# Designing a minibinder against a DtxR-family regulator

The target is a manganese-dependent transcriptional regulator of the DtxR family, from Haloarculaceae.

Target sequence: MSAESQGPGTDGLAPSPSAVGGTPGRYLLAIHWLADGDAGRVSTGELQRSLDVSGPTVSETVAKLGDRGLVDYQKYRGVTLTPRGDAAATRLARQFCIVTTFFESVLDVPLDDEMTYDIGVTLPADALSRLRELTDRPCIDDCPETAGEDAGCLV

Starting binder: NEEEEEEEEKKERIKEILMMMIEILERKARRLERRPKKNSEKSKEQIKKLRKLIKLLEKLLKEIIKQ

Predicted starting complex, target first:
């Protein structure tokens, strides 16, 4: 069986990214948080400072996200999330919020953002739901999952 | 009394969720460790992060059990 396609045109079913994680997800989440109600356009400079990465790295990464249809990137005009990118960022923000709230309010152990993000993208949805059920702090209402107005619970 | 029973029940639920989280993350780490790792610097870094996280959760679980 040689059904593996390496050429264009025979791969009529594009891979459906069911979850975005890793470095791509960190960018989407950062854009989501930085887009603080101002038409959603975020400069590459803001991303450099938020993610602590070089300008060339930011430019390369956001261009790749654009190729994936997750952002709308215009050089010198910054980055916005597409509807697909916004859905992914919202899900990532929800996961992040659940994890940070559980650790801070239930375990009284604040985590840095990198570890919080990694937990959120690794746990399956049912595990995250169980974490959420154990939290009862009002901060949950400020998470994108429940209220949708804060960039993230920990801000 | 009822307050002590409610606190013990909550503590038990927290222990259960921590044990579940450790199991899920252990399973993922073992799966990554068993895959062929040719050219896999990212895979090694991911495994290291997972193992660090698992150790943190195990420490927290032990602290809760001691109480």
């Amino acid at each position: 069986m040689s059904a593996e396609s390496q050429g264009p045109g025979t791969d009529g079913l594009a891979p459906s990214p069911s979850a975005v994680g890793g470095t791509p997800g960190r960018y989407l989440l950062a854009i989501h948080w930085l887009a603080d109600g101002d038409a959603g356009r975020v400069s590459t400079g803001e991303l450099q400072r938020s993610l602590d990465v070089s300008g060339p790295t930011v430019s390369e990464t956001v261009a790749k996200l654009g190729d994936r249809g997750l952002v709308d990137y215009q050089k010198y005009r910054g980055v916005t999330l597409t509807p697909r990118g916004d859905a992914a960022a919202t899900r990532l923000a929800r996961q992040f919020c659940i994890v940070t709230t559980f650790f801070e309010s239930v375990l009284d152990v604040p985590l840095d953002d990198e570890m919080t993000y990694d937990i959120g993208v690794t746990l399956p949805a049912d595990a995250l739901s169980r974490l959420r059920e154990l939290t009862d702090r009002p901060c949950i209402d400020d998470c994108p999952e429940t209220a949708g107005e804060d960039a993230g619970c920990l801000v | 009394n009822e307050e002590e029973e409610e606190e013990e029940e909550k503590k038990e639920r927290i222990k259960e969720i921590l044990m579940m989280m450790i199991e899920i993350l252990e399973r993922k780490a073992r799966r990554l460790e068993r895959r062929p790792k040719k050219n896999s610097e990212k895979s090694k870094e991911q495994i290291k992060k997972l193992r660090k996280l698992i150790k943190l959760l195990e420490k927290l679980l032990k602290e809760i059990i001691k109480q």

Every structure here is computed, and every outcome is inferred from those structures without measurement.

1. What does R13W+K28R+L53W do? The binder's Arg13, Lys28 and Leu53 start against the target's Leu134, Thr122 and Met115/Ile119, respectively. The modelled interaction gets weaker, and the mutant has no reliable placement. Two bulky tryptophans may be hard to accommodate, so the starting binder remains the best design so far.

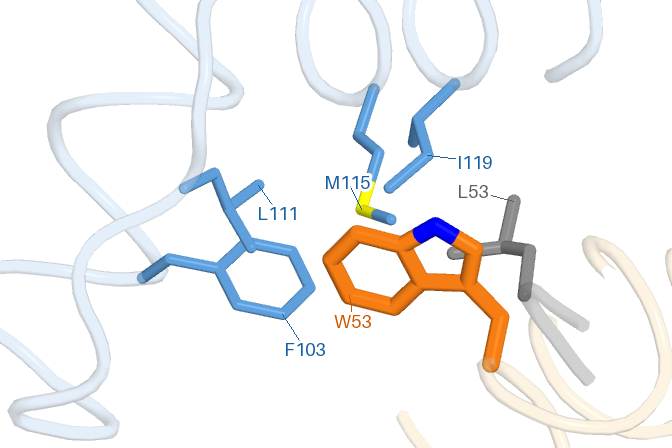
L53W near the target's Phe103, Leu111, Met115 and Ile119, with old side chains gray, new ones orange and target residues blue in all close-ups. Only one of the repeated predictions is pictured each time, with dashes for its possible hydrogen bonds; a bond that most other predictions lack is treated as absent in the text.

2. How about M20F+K49M+L60Y? Met20 lies against the target's Ala127 and Arg130, Lys49 forms a salt bridge with its Glu114, and Leu60 meets its Val109. This is a predicted loss, with no dependable pose. Methionine cannot form the salt bridge, which may contribute.

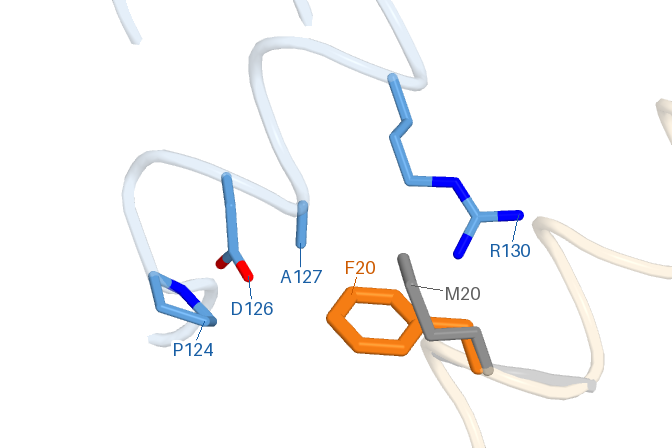
M20F overlaid on the earlier pose, with target Pro124, Asp126, Ala127 and Arg130.

3. What follows from I14T+K28R+K52P? Ile14 touches the target's Val106, Lys28 its Thr122 and Lys52 its Met115. The combination is predicted to be harmful and leaves the docking uncertain. Proline lacks the backbone hydrogen that a helix needs, so it may distort the binder's second helix.

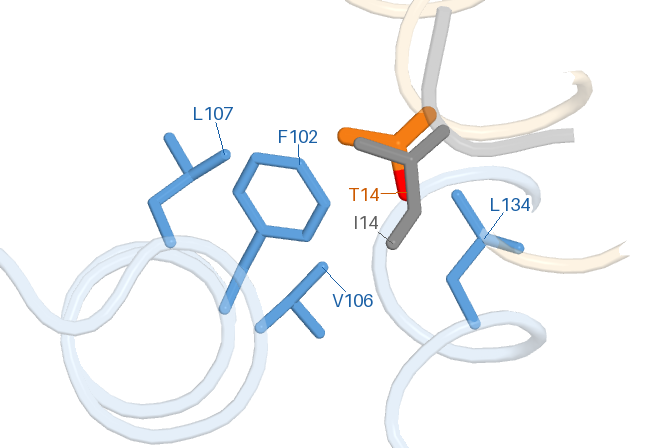
I14T beside target Phe102, Val106, Leu107 and Leu134.

4. And M20F+M21H+I24Y+K49N? Besides Met20 and Lys49, this replaces Met21, on the target's Phe103 and Leu123, and Ile24, on its Leu123 and Pro124. The modelled interaction weakens, and no clear pose emerges. Polar histidine is plausibly a poor partner for that greasy patch.

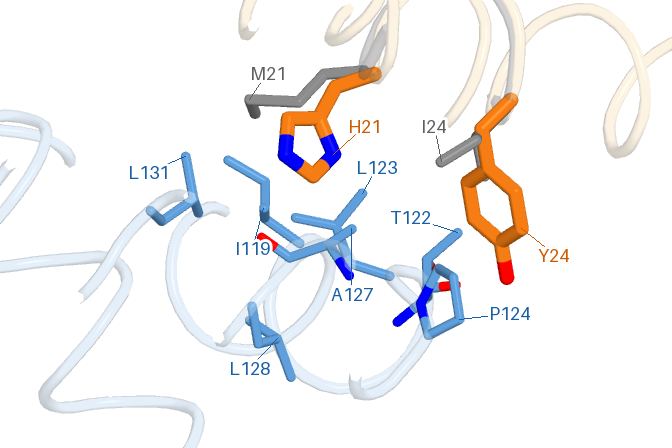
M21H+I24Y overlaid on the earlier pose, with target Ile119, Leu123, Pro124 and neighbours.

5. What happens with M20W+I24Y+L56I? Met20 and Ile24 together cover the target's Leu123, Pro124, Ala127 and Arg130, while Leu56 only grazes its Leu111. A loss is predicted, without a settled complex. Two large rings one helical turn apart might crowd this surface.

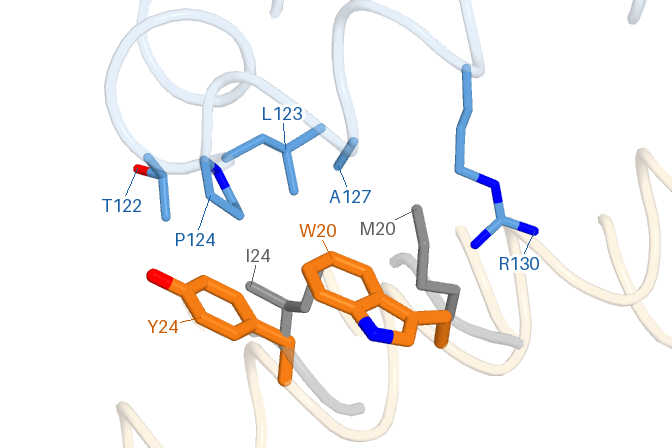
M20W+I24Y beside target Thr122, Leu123, Pro124, Ala127 and Arg130.

6. How does E16A+L25S+L53Y+L57W fare? Glu16 brushes the target's Arg130, and the three leucines rest on its Thr122, Met115/Ile119 and Phe103, in that order. The modelled interaction gets weaker and the placement is doubtful. Aromatic rings may not fit where leucines nestle between helices.

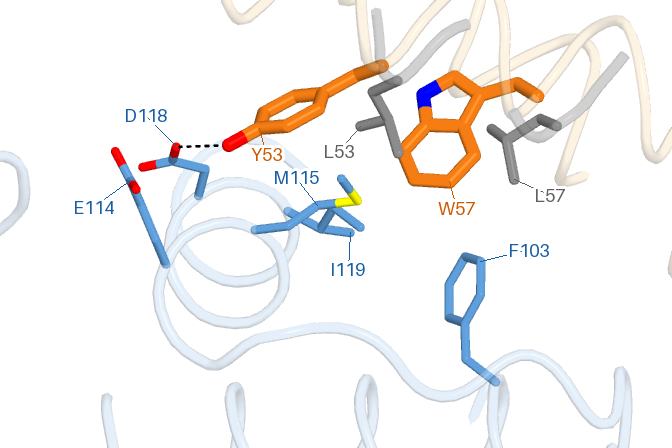
L53Y+L57W near target Phe103, Glu114, Met115, Asp118 and Ile119.

7. What of L18H+M20Q+I24Y+K49Y? Leu18 sits on the target's Leu107, Met20 and Ile24 lie around its Ala127 and Pro124, and Lys49 pairs with its Glu114. These substitutions are predicted to be harmful together, giving no trustworthy pose. Making three nonpolar contacts more polar while removing a charge pair could explain it.

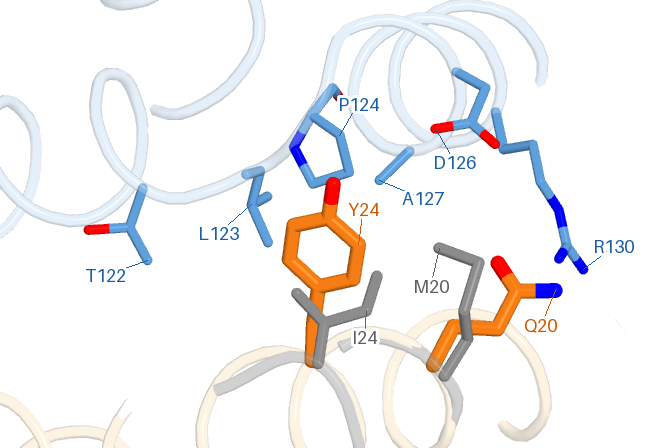
M20Q+I24Y overlaid on the earlier pose, with target Leu123, Pro124, Ala127, Arg130 and neighbours.

8. Where does I17A+M21F+K49R lead? Ile17 reaches the target's Phe102, Arg130, Leu131 and Leu134, Met21 its Phe103 and Leu123, and Lys49 its Glu114. The result is a predicted loss, with the binder's position unresolved. Alanine may leave a gap, and phenylalanine may be too broad.

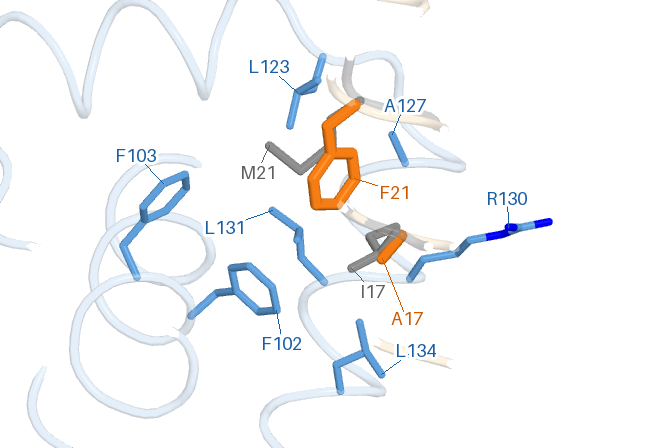
I17A+M21F among target Phe102, Phe103, Leu123, Leu131, Leu134 and neighbours.

9. What does K49R+L50A+L56W+L57V bring? Lys49 pairs with the target's Glu114, Leu50 has no steady partner, Leu56 skims its Leu111, and Leu57 leans on its Phe103. The modelled interaction is weaker, with no firm docking. Perhaps valine falls short of Phe103 while tryptophan crowds the site next door.

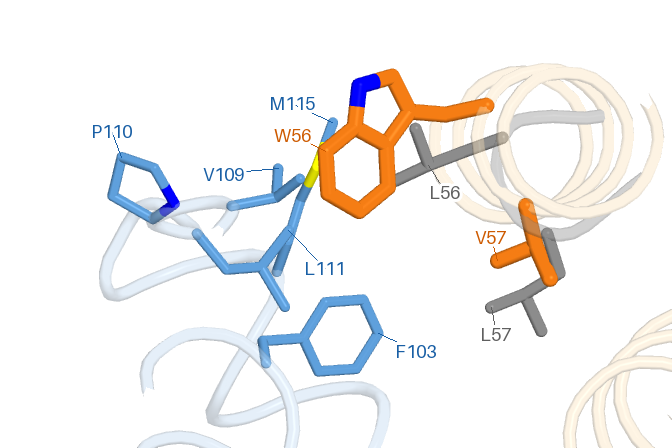
L56W+L57V near target Phe103, Val109, Pro110, Leu111 and Met115.

10. What if all the side chains stay nonpolar, as in L18A+I24L+L50M+L56I? Leu18 meets the target's Leu107 and Ile24 its Leu123 and Pro124, while the other two contribute little contact. The mutant is a predicted loss and cannot be placed reliably. Shortening Leu18 may give up useful burial.

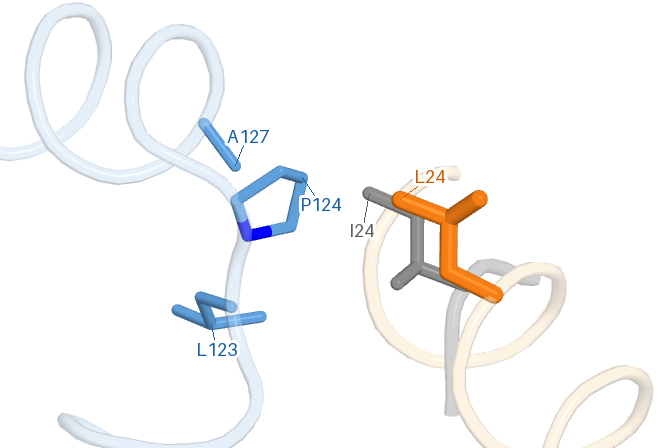
I24L overlaid on the earlier pose, with target Leu123, Pro124 and Ala127.

11. How does K28R+K49M+L53F compare? The original residues touch the target's Thr122, Glu114 and Met115/Ile119, respectively. The set is predicted to be harmful, and its pose is uncertain. The missing charge at 49 or another ring at 53 could be responsible.

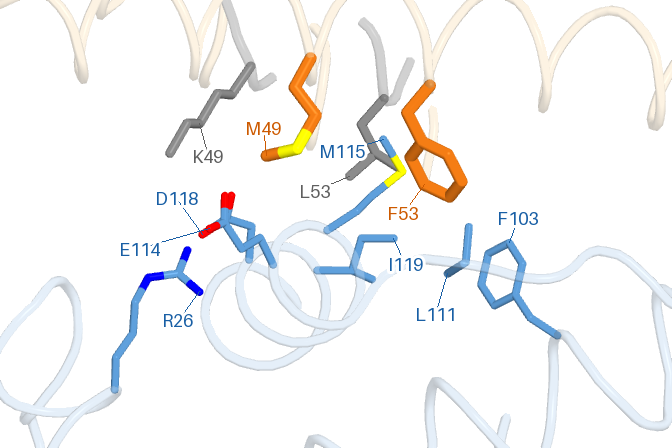
K49M+L53F near target Phe103, Glu114, Met115, Asp118, Ile119 and neighbours.

12. What comes of E16S+K52R+L56A+L57F? Glu16 and Leu56 lightly touch the target's Arg130 and Leu111, while Lys52 rests on its Met115 and Leu57 on its Phe103. The modelled interaction weakens, leaving no convincing arrangement. With smaller and larger replacements at 57 both appearing in losses, leucine's shape may matter there.

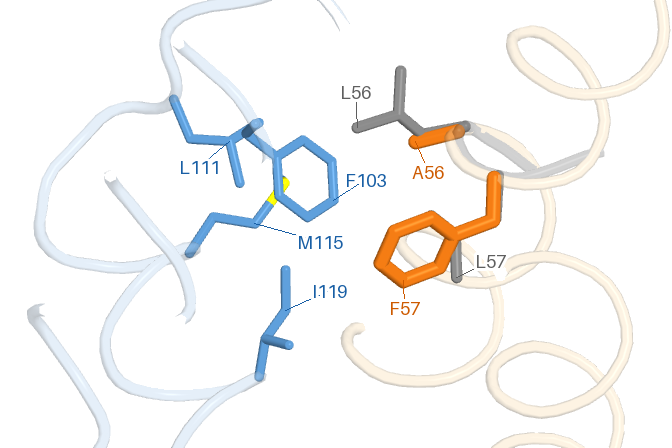
L56A+L57F overlaid on the earlier pose, with target Phe103, Leu111, Met115 and Ile119.

13. And I14N+M21N+K44R? Ile14 covers the target's Val106, Met21 covers its Phe103 and Leu123, and Lys44 makes no lasting contact. The prediction is a loss, without a credible pose. Burying asparagine is probably costly where nonpolar neighbours offer no hydrogen bonds.

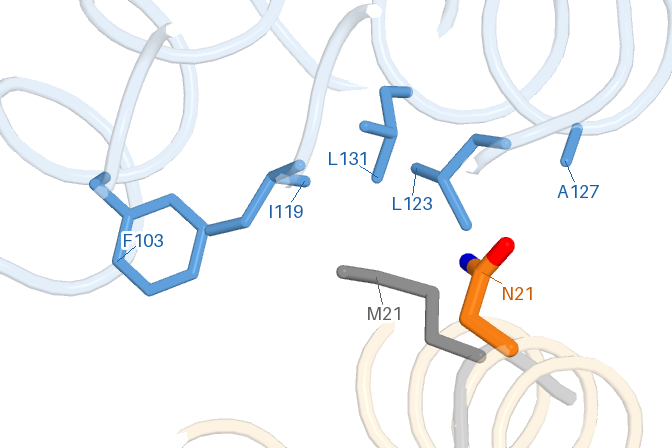
M21N overlaid on the earlier pose, with target Phe103, Ile119, Leu123, Ala127 and Leu131.

14. What is the effect of E16K+K28R+K49E+L56M? Glu16 and Leu56 graze the target's Arg130 and Leu111, Lys28 meets its Thr122, and Lys49 pairs with its Glu114. The modelled interaction gets weaker and the docking is unresolved. Both charge reversals may bring like charges together. The starting binder is still the best design so far.

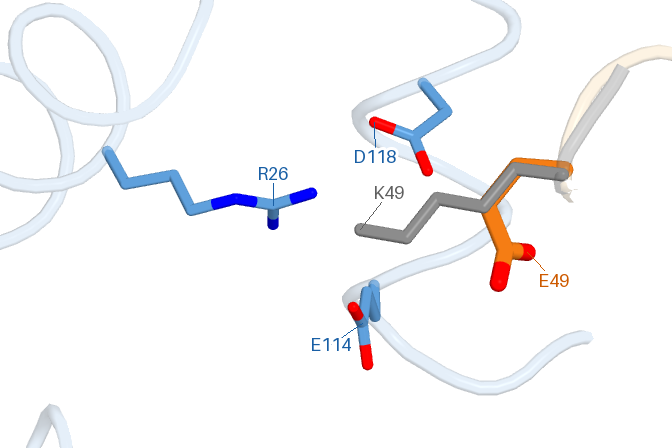
K49E overlaid on the earlier pose, with target Arg26, Glu114 and Asp118.

15. How does K10H+R13E+E23G+K49R fare? Lys10 and Glu23 have no steady partners, Arg13 lies on the target's Leu134, and Lys49 pairs with its Glu114. This is a large predicted gain, and all four substitutions carry forward. His10 grazes Leu134, Glu13 keeps that contact, Gly23 has none, and the binder's Ile17 loses the target's Leu131. Arg49 rests against Glu114 and forms a salt bridge with the target's Asp118, though close to its positive Arg26. Arginine may suit this acidic patch, but K49R also appeared in two predicted losses, and the contacts do not settle which substitution matters.

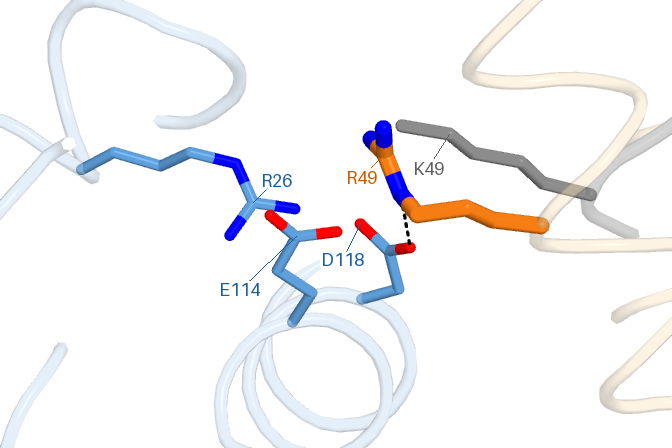
K49R beside target Arg26, Glu114 and Asp118.

16. From this new design, what does I17V+M21F+K28I+L53R do? Ile17 touches the target's Phe102, Arg130 and Leu134, Met21 its Phe103, Leu123 and Leu131, Lys28 its Thr122, and Leu53 its Ile119. The modelled interaction gets much weaker, with no reliable pose, and the mutant is dropped. A charge in the nonpolar site at 53 and a ring at 21 are plausible causes.

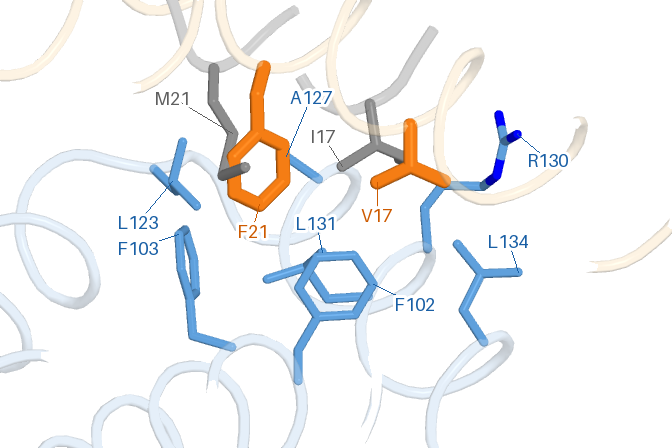
I17V+M21F among target Phe102, Phe103, Leu123, Leu131, Leu134 and neighbours.

17. What about I14W+I24S+K52I? In the best design so far, Ile14 meets the target's Val106, Ile24 its Leu123 and Pro124, and Lys52 its Met115. This is predicted to be very harmful, with the placement in doubt, so nothing is kept. Serine may uncover a hydrophobic patch, while tryptophan may overfill another.

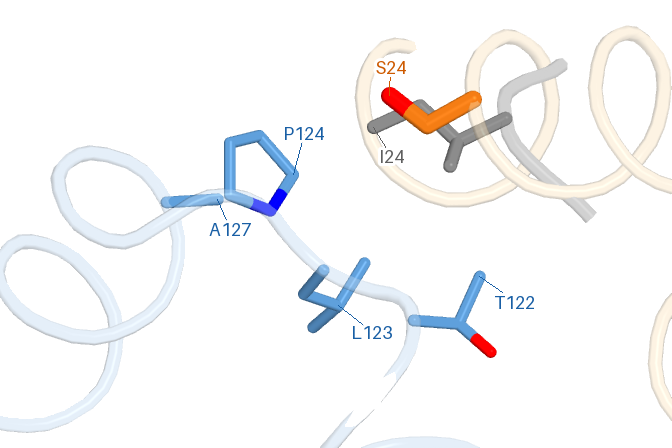
I24S near target Thr122, Leu123, Pro124 and Ala127.

18. What happens with I17T+M21L+K28N? Ile17 lies on the target's Phe102, Arg130 and Leu134, Met21 on its Phe103, Leu123 and Leu131, and Lys28 on its Thr122. The modelled interaction gets stronger, and all three are kept. Thr17 retains Phe102 and Leu134, Leu21 retains Phe103 and Leu123, and Asn28 still meets Thr122. The binder's Met20 picks up the target's Arg130, and Arg49 trades Asp118 for salt bridges with the target's Asp112 and Glu114. The binder's Leu25 and Lys52 lose their contacts with Thr122 and Met115. More compact side chains may let the helices settle differently, though no single substitution can be credited.

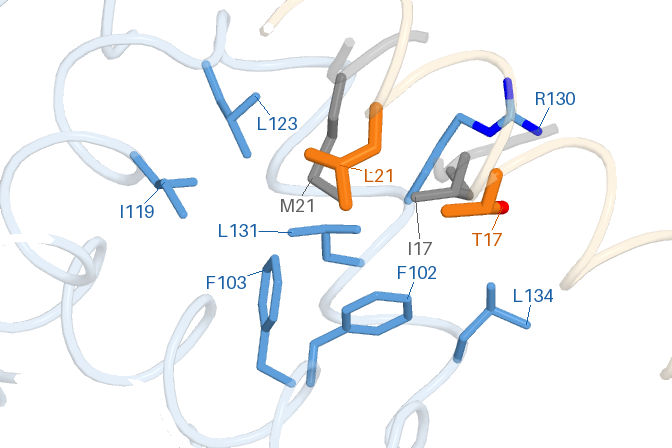
I17T+M21L among target Phe102, Phe103, Leu123, Leu131, Leu134 and neighbours.

That mutant is the best overall, with a confidently modelled interface and a large predicted gain over the start.

Final binder: NEEEEEEEEHKEEIKETLMMLIGILERNARRLERRPKKNSEKSKEQIKRLRKLIKLLEKLLKEIIKQ

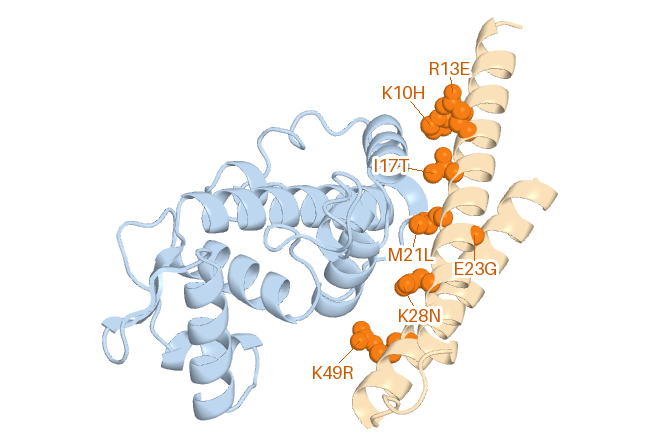
The final complex, with the target pale blue, the binder pale orange and side chains that differ from the start as orange spheres.

So what does this target want? The predictions favor medium-sized nonpolar side chains along two binder helices. On the first, Ile14 and Leu18 cover the target's Val106 and Leu107, Leu21 and Ile24 its Phe103, Leu123 and Pro124, and Met20 its Ala127 and Arg130. On the second, Leu53, Leu56 and Leu57 cover the target's Phe103, Val109, Leu111 and Met115. Polar residues are accommodated at binder positions 13, 17 and 28, and arginine at 49 can pair with the target's Asp112 and Glu114.

The predictions disfavor mutants with aromatic rings at 20, 21, 24, 53 or 57, polar groups at 14, 18 or 21, a helical proline, or no positive charge at 49. Because every mutant combines several substitutions, these remain tendencies that no single change confirms.